# Binding the strand edges and sheet face of RusA

An exposed β-strand edge offers backbone hydrogen bonds that water can satisfy just as well, so a binder must pair with it while also burying nearby nonpolar surface. That was the problem posed by this site on RusA, a prophage-encoded Holliday junction resolvase from Flavobacteriaceae. All structures and effects described here came from computational prediction of the interface, and none was measured.

Target: MTGKYVTFRQNPKVEILFGFYGGKPIPTKQDKFKPLKAFEIDEDGNEVELKNFYERKDDKNSIQEMKELVSEYATEAFKEKGIIKRPANIEVLLSFSVKERRFKEVDIDNLTKTILDGLTGVAFEDDSQVSSLIVNKHVHEMKIDALFIGVTELTDENKGFGNDIKLFGEVESE

Starting 81-residue minibinder: SIDLRKLLRRLIKRYKSKNEEEMTRSEKINDSFSIILVALMIRKQDQGVSLEDILKTPNFFPFVLSPSSSGSGGTLQVNLD

The predicted pose of the binder on its target:
């Protein structure tokens, strides 16, 4: 029986493409704290809400765990290429799949910070080498947390996924 | 339960029905990510991993160009039937 197949090929403008899917949501630094409701009782027996109290989320390791996971996966992905050294410029592409509830609550820059930290020292020496950063977020139909990571050393031979973006065009006179 | 092959076929059909020249970069990335993610789950399921287990822990995947390769990149093949 001849089955129908589909074959997907990595975009050659994205030199190293890897990632992960499933597991815990990718944390942000704003996930470290939440407001507390705290009250005191005044002399008349009334509750008076105390403001500006915060509890630290005692899962202080969630950001560190994600950095370590990214570092582990990046180590495998960069096994053959090795770390990209200065003075090379790098394009990073990040595509986040987040659950619908979280989509409106998370900022892509906060998600990105943890991922770049995990790549540093593995994919590249310093995040200052990243001269192009393309990030998006979406809700996957499977409602799954996932991340695709593209890392490209920018050269004359590979100008990256974001190449050829113009801010204006000429208007031809006739 | 979710039929991943049915979902993959639907996502591919939806993508092919779009005019690529009219899609934004974000739409192209999101659509291709969505398709590839389902394809990766199908392969994991074909290896005997339940969907529940796939969703429970992180699953690494690479599409990594070999430094010695011609730059053709990694490939992923999935049976649609």
């Amino acid at each position: 029986m001849t089955g129908k197949y589909v074959t997907f090929r990595q975009n050659p403008k994205v030199e190293i493409l890897f990632g992960f899917y499933g597991g815990k949501p990718i944390p942000t630094k704003q996930d470290k704290f939440k407001p507390l409701k705290a009250f005191e009782i005044d002399e008349d027996g009334n509750e008076v809400e105390l403001k500006n109290f915060y509890e630290r989320k005692d899962d202080k390791n969630s950001i560190q765990e994600m950095k370590e996971l990214v570092s582990e996966y990046a180590t495998e992905a960069f096994k053959e290429k090795g770390i990209i050294k200065r003075p090379a410029n790098i394009e990073v592409l990040l595509s986040f799949s987040v659950k619908e509830r979280r989509f409106k609550e998370v900022d892509i820059d906060n998600l990105t910070k943890t991922i770049l930290d995990g790549l540093t020292g593995v994919a590249f020496e310093d995040d200052s080498q990243v001269s192009s950063l393309i990030v998006n977020k979406h809700v996957h139909e499977m409602k799954i947390d996932a991340l695709f990571i593209g890392v490209t050393e920018l050269t004359d031979e590979n100008k990256g996924f974001g190449n050829d973006i113009k801010l204006f065009g000429e208007v031809e006179s006739e | 339960s979710i039929d991943l092959r049915k979902l993959l076929r639907r996502l591919i059909k939806r993508y092919k029905s779009k005019n690529e020249e009219e899609m934004t970069r974000s739409e192209k990335i999101n659509d291709s990510f969505s398709i590839i993610l389902v394809a990766l789950m199908i392969r994991k399921q074909d290896q005997g991993v339940s969907l529940e287990d796939i969703l429970k822990t992180p699953n690494f995947f690479p599409f990594v160009l070999s430094p010695s390769s011609s730059g053709s990149g990694g490939t992923l093949q999935v049976n649609l039937d």

Binder strand 1 ran along target L17–Y21, and strand 2 along target K4–Q10. Helix 2 lay across the target's sheet near F8 and F148, while helix 1 met target E141 and M142. Each step mutated the template, the best design so far, and its mutations were kept only if they improved on it.

## The paired strands

Step 1, L4Y/G74S/Q77F/L80S, was expected to hurt. Binder Y4 still met target M142, but S74 lost the glycine's hydrogen bonds to target Q10. On strand 2, F77 could not replace the glutamine's hydrogen bond to target T7, and S80 gave up nonpolar contact with target K4 and V6. Any of these losses may have contributed.

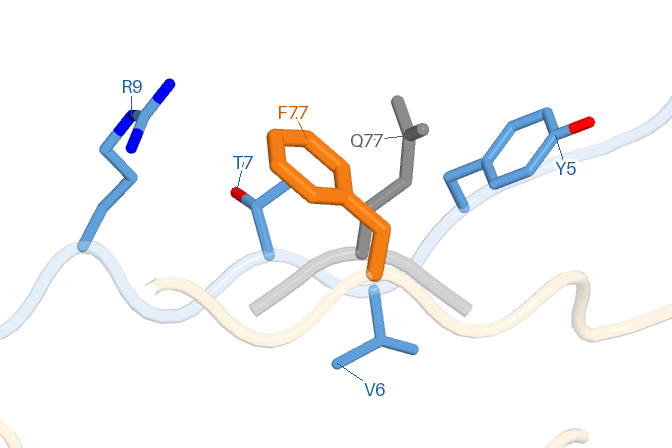
Q77F beside target Y5, T7 and R9, with the old side chain gray, the new one orange and target residues blue. Only one of the repeated predictions is pictured each time, with dashes for its possible hydrogen bonds; the discussion ignores those that don't recur across predictions.

With V64D/N79H in step 2, predicted affinity was essentially unchanged. The aspartate on strand 1 lost the valine's contacts with target I16 and A77, while H79 gained a hydrogen bond to target Y5. The two effects may have offset each other.

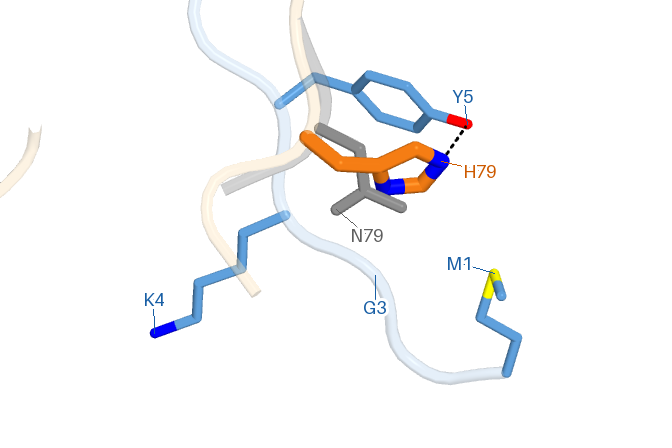
N79H near target K4 and Y5.

The modelled interface deteriorated in step 3, I29V/I54Y/F60G/Q77Y. Binder V29 and Y54 kept their respective partners, target F161 and Y21, but Y77 lost the hydrogen bond to target T7. Glycine at 60 removed a ring that had covered target F18, Y73 and E76, a plausible cost in buried surface.

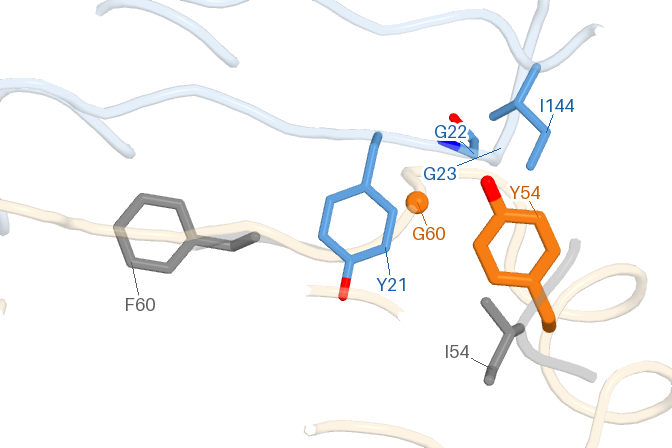
F60G and I54Y near target Y21, G22 and G23, with the old binder laid onto the new pose.

Step 4, F61T/F63P, left the modelled interaction about as strong. Binder T61 kept the backbone pairing with target G19 and added a side-chain hydrogen bond there, although it no longer reached target F18 or F20. P63, lacking an amide hydrogen, lost the pairing with target L17 and met target A77 instead. The contacts did not explain why losing both rings cost so little.

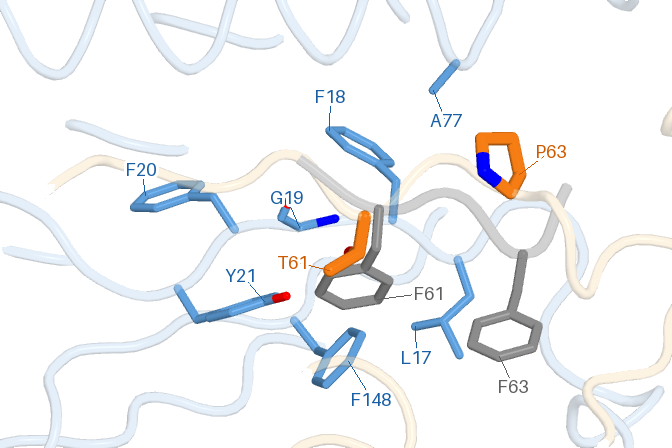
F61T and F63P along target L17–Y21, with A77 and F148.

## The loop before strand 1 and the start of helix 2

Predicted affinity rose in step 5 with L55K/P58Q, and this design became the template. K55, on binder helix 3, kept its backbone bond to target G23 but left target I144. Q58 retained the proline's contact with target L69 and also reached F20, while binder T57 gained a backbone bond to target G23. The loop may have settled more closely against the target, though neither mutation was tested alone.

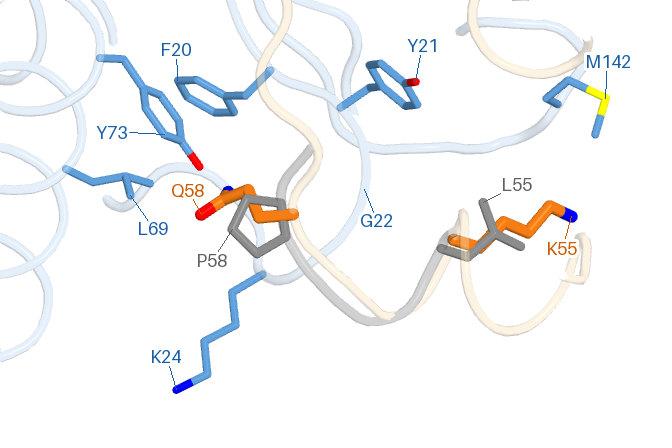
P58Q and L55K near target F20, Y21, L69 and M142.

R25M/Q77E, step 6, made no appreciable difference to predicted binding. On helix 2, methionine touched target F161 and I165, as arginine had, and added I134. Binder E77 preserved the hydrogen bond to target T7, suggesting that either an amide or a carboxylate could serve there.

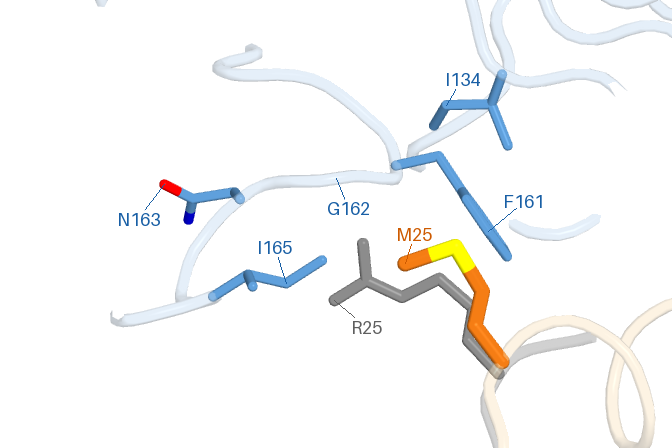
R25M among target I134, F161 and I165.

Step 7, R25L/K56D/Q58P/L65P, was also neutral in the model. Binder L25 kept target F161 but lost I165, D56 remained at the fringe of target G23, and P65 lost touch with target Q10 and P12. Restoring P58 gave up target F20, which suggested that this contact alone did not account for the gain in step 5.

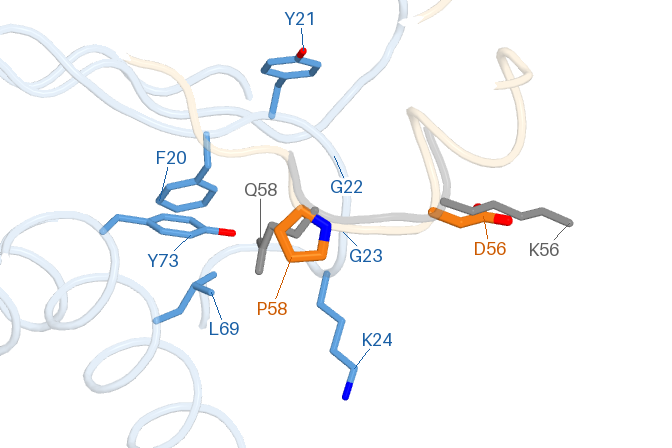
Q58P and K56D near target F20, G23 and L69.

The modelled interface held steady in step 8, N59H/G73D. Histidine kept the backbone pairing and side-chain contact with target Y21, losing only the asparagine's extra hydrogen bond. Binder position 73 had no stable partner before or after.

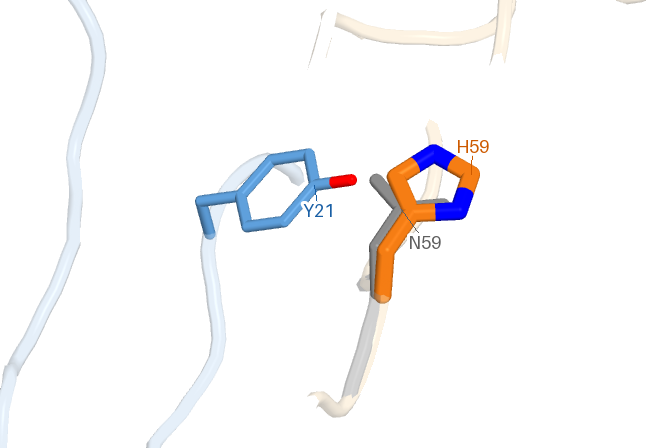
N59H beside target Y21.

In step 9, R14K/Q58E made the design less likely to bind, by the model. Binder R14 had only grazed target E141 in this template, and lysine made no lasting contact. E58 kept target L69 but exchanged F20 for G23. Since proline had also lost F20 without penalty, a charge beside nonpolar surface was a likelier cost, though the lysine may have shared the blame.

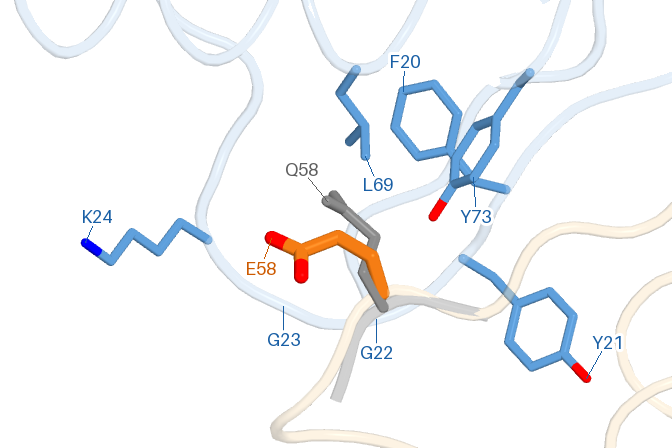
Q58E near target F20, G23 and L69.

## The helices across the sheet

The modelled interaction got weaker in step 10, S26L/I29Y/F33M/K55L. Binder L26 reached target N136, Y29 spread onto target L93, S95 and N136, and L55 regained target I144. However, F33 had covered a broad patch including target S95, H138, A146 and F148, of which methionine kept only F148. Binder N30 also lost its hydrogen bond to target H138. The added bulk apparently could not compensate.

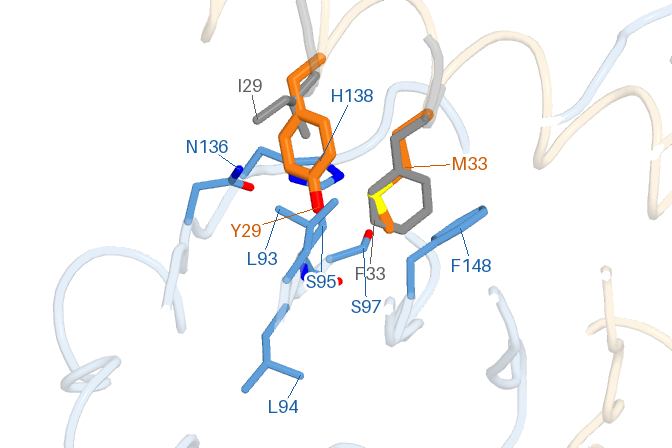
F33M and I29Y over target L93, S95, N136, H138 and F148.

Step 11, L7D/L11M/R25Y/K44A, lowered predicted affinity. On helix 1, aspartate largely withdrew from target E141 and M142, putting a negative charge near a glutamate where leucine had offered nonpolar contact. Binder M11 reached target E141, and A44 stayed marginal to target Y21. Y25 traded target F161 and I165 for I134, another possible cost because the tolerated methionine and leucine had both kept F161.

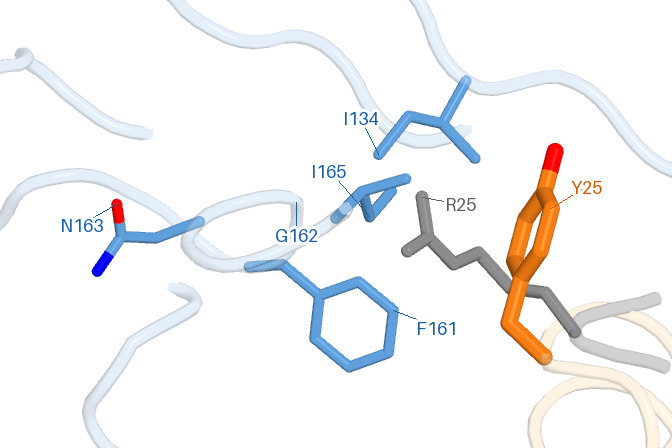
R25Y near target I134, F161 and I165.

## Strand 1 and its surroundings

With N30T/K56N/F60Y/N79K in step 12, the modelled interface improved, and all four mutations entered the template. Binder T30 kept a hydrogen bond to target N136 but lost the one to H138. N56 still only brushed target G23, and K79 still lay against target Y5. The largest change was at binder position 60, where the ring left target F18, Y73 and E76 for F20, G22, G23 and L69, and hydrogen-bonded to the target K24 backbone.

Strand 1 now paired in a register shifted by two residues: binder F61 faced target Y21, F63 faced G19 and L65 faced L17. The tyrosine's hydroxyl may have favored this arrangement, but its contribution was not isolated.

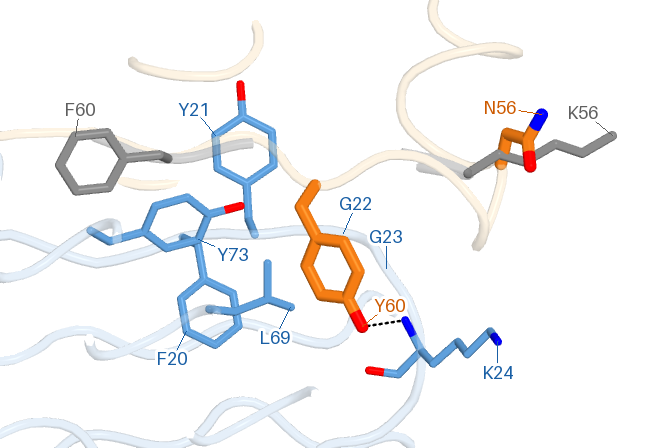
F60Y and K56N near target F20, G22, G23, K24 and L69, with the old binder laid onto the new pose.

Step 13, L11M/G74H/L76I/D81S, left predicted affinity level. Binder H74 kept the backbone pairing with target Q10 and reached E15 and L17, so glycine was not indispensable. I76 stayed paired with target F8 and added side-chain contact. Binder M11 remained peripheral, and S81 lost target G3 while keeping its bond to the K4 backbone.

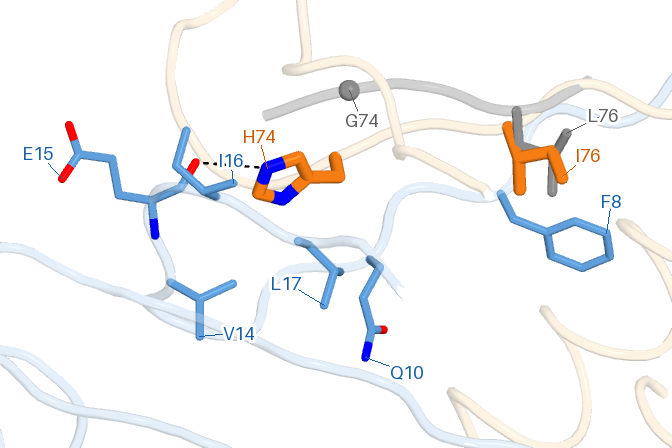
G74H and L76I near target F8, Q10, E15 and L17.

The modelled interaction became far weaker in step 14, L8A/L37F/L40Y/Y60D. Binder A8 lost a marginal contact with target V6 and F8. On helix 2, F37 exchanged target F148 for I144, and Y40 touched target Y21 but lost the hydrogen bond to it. D60 abandoned all the tyrosine's contacts for target Y73, and the neighboring backbone bonds to target G23 and Y21 disappeared. Both the lost ring and crowding around target Y21 were plausible causes.

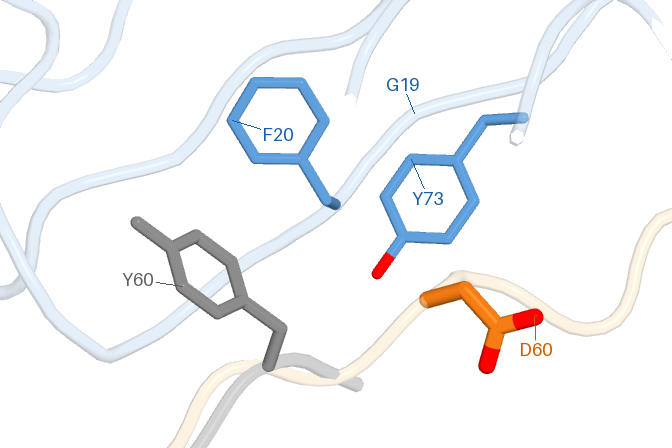
Y60D near target G19, F20 and Y73, with the old binder laid onto the new pose.

Step 15, L7I/L65I, was expected neither to help nor to hurt. Binder I65 preserved the pairing with target L17 and added contact with Q10. I7 drew back from target M142, and binder R14 lost its salt bridge to target E141, suggesting some tolerance along helix 1.

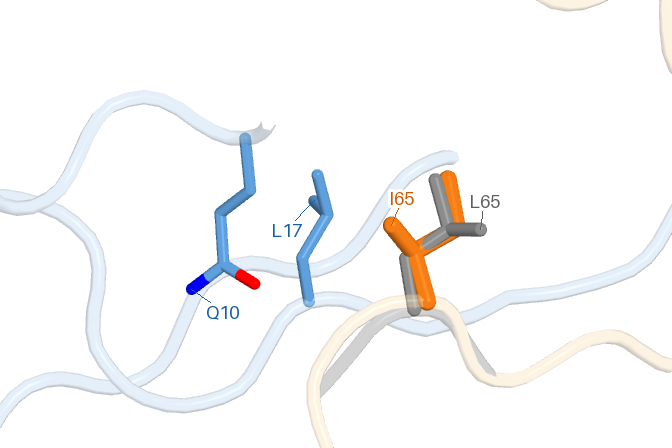
L65I beside target Q10 and L17.

Predicted affinity fell in step 16, F63H/S66F/G74Y/V78F, and the pose shifted. Binder F63 had paired with target G19 and nestled among F18, F20, Y21 and F148, whereas the more polar histidine sat by target I16, L17 and A77. Binder F66 lost the serine's hydrogen bond to the target L17 backbone. Y74 and F78 kept their pairing with target Q10 and V6, respectively, so the trouble probably lay along strand 1.

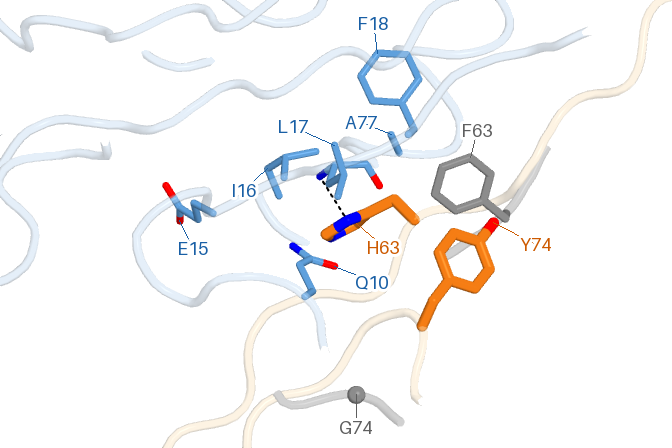
F63H and G74Y near target Q10, I16, L17 and A77, with the old binder laid onto the new pose.

## Contacts around target Y21 and T7

Step 17, I2V/L7V/I36L/N59Y, made binding less likely, by the model. Binder V2 kept target M142 and L36 kept target F8 and F148, but V7 lost M142. Y59 paired with target Y21 instead of G23, as position 59 had before step 12, hinting that the newer register was disturbed.

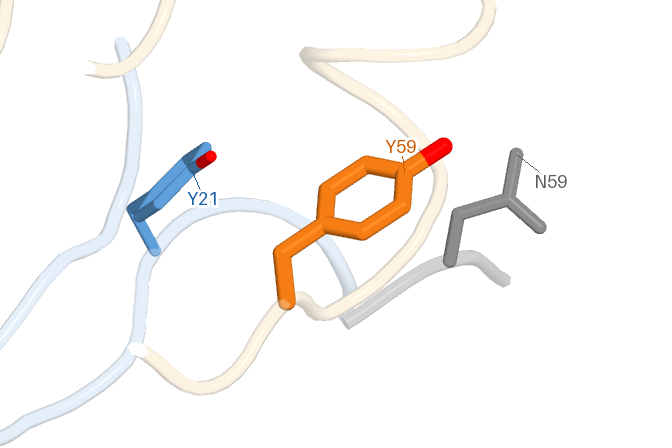
N59Y beside target Y21, with the old binder laid onto the new pose.

The modelled interface deteriorated with I54N/Q77H in step 18. Binder H77 retained both the contact with target Y5 and the hydrogen bond to T7. N54, on helix 3, lost the isoleucine's contact with target Y21, and binder L40 lost its bond to the same residue. Reduced burial of that tyrosine was the likelier explanation.

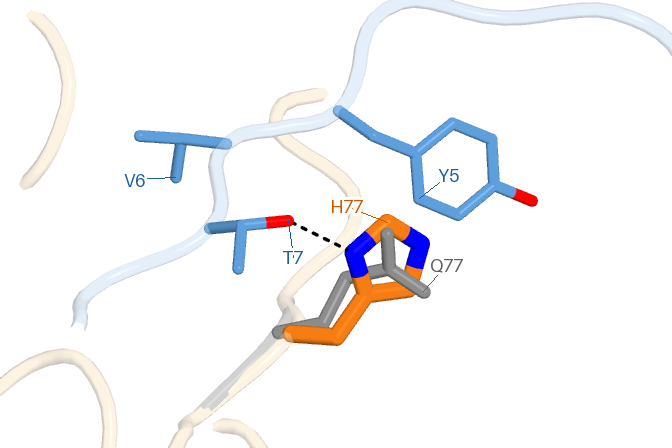
Q77H beside target Y5, V6 and T7.

## What the target asks of a binder

The best design came from step 12 and differed from the start by N30T/L55K/K56N/P58Q/F60Y/N79K.

Its sequence: SIDLRKLLRRLIKRYKSKNEEEMTRSEKITDSFSIILVALMIRKQDQGVSLEDIKNTQNYFPFVLSPSSSGSGGTLQVKLD

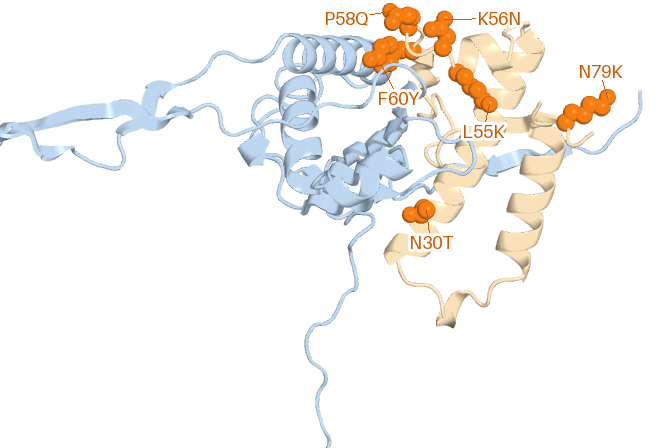
The whole final complex, with the target pale blue, the binder pale orange and side chains that differ from the start as orange spheres.

The predictions favored backbone pairing along both target edges, K4–Q10 and L17–G23, supported by nonpolar side chains. On strand 1, they favored an aromatic residue at binder position 60, with tyrosine reaching the target K24 backbone, and in that register a phenylalanine at 63 beside target F18, F20 and F148. Across the sheet, the preferred arrangement kept binder F33 against target F148 and aliphatic residues at 37, 40 and 54 around target Y21. Binder position 77 appeared to suit a polar partner for target T7, position 25 a flexible or aliphatic chain against target F161, and position 7 leucine or isoleucine near target M142.

Designs were predicted to fare worse when they removed the ring at binder position 33 or 60, placed acids at 7, 58 or 60, enlarged 37 and 40 together, or made 54 polar. Every step combined mutations, so each of these preferences remains an inference about individual positions.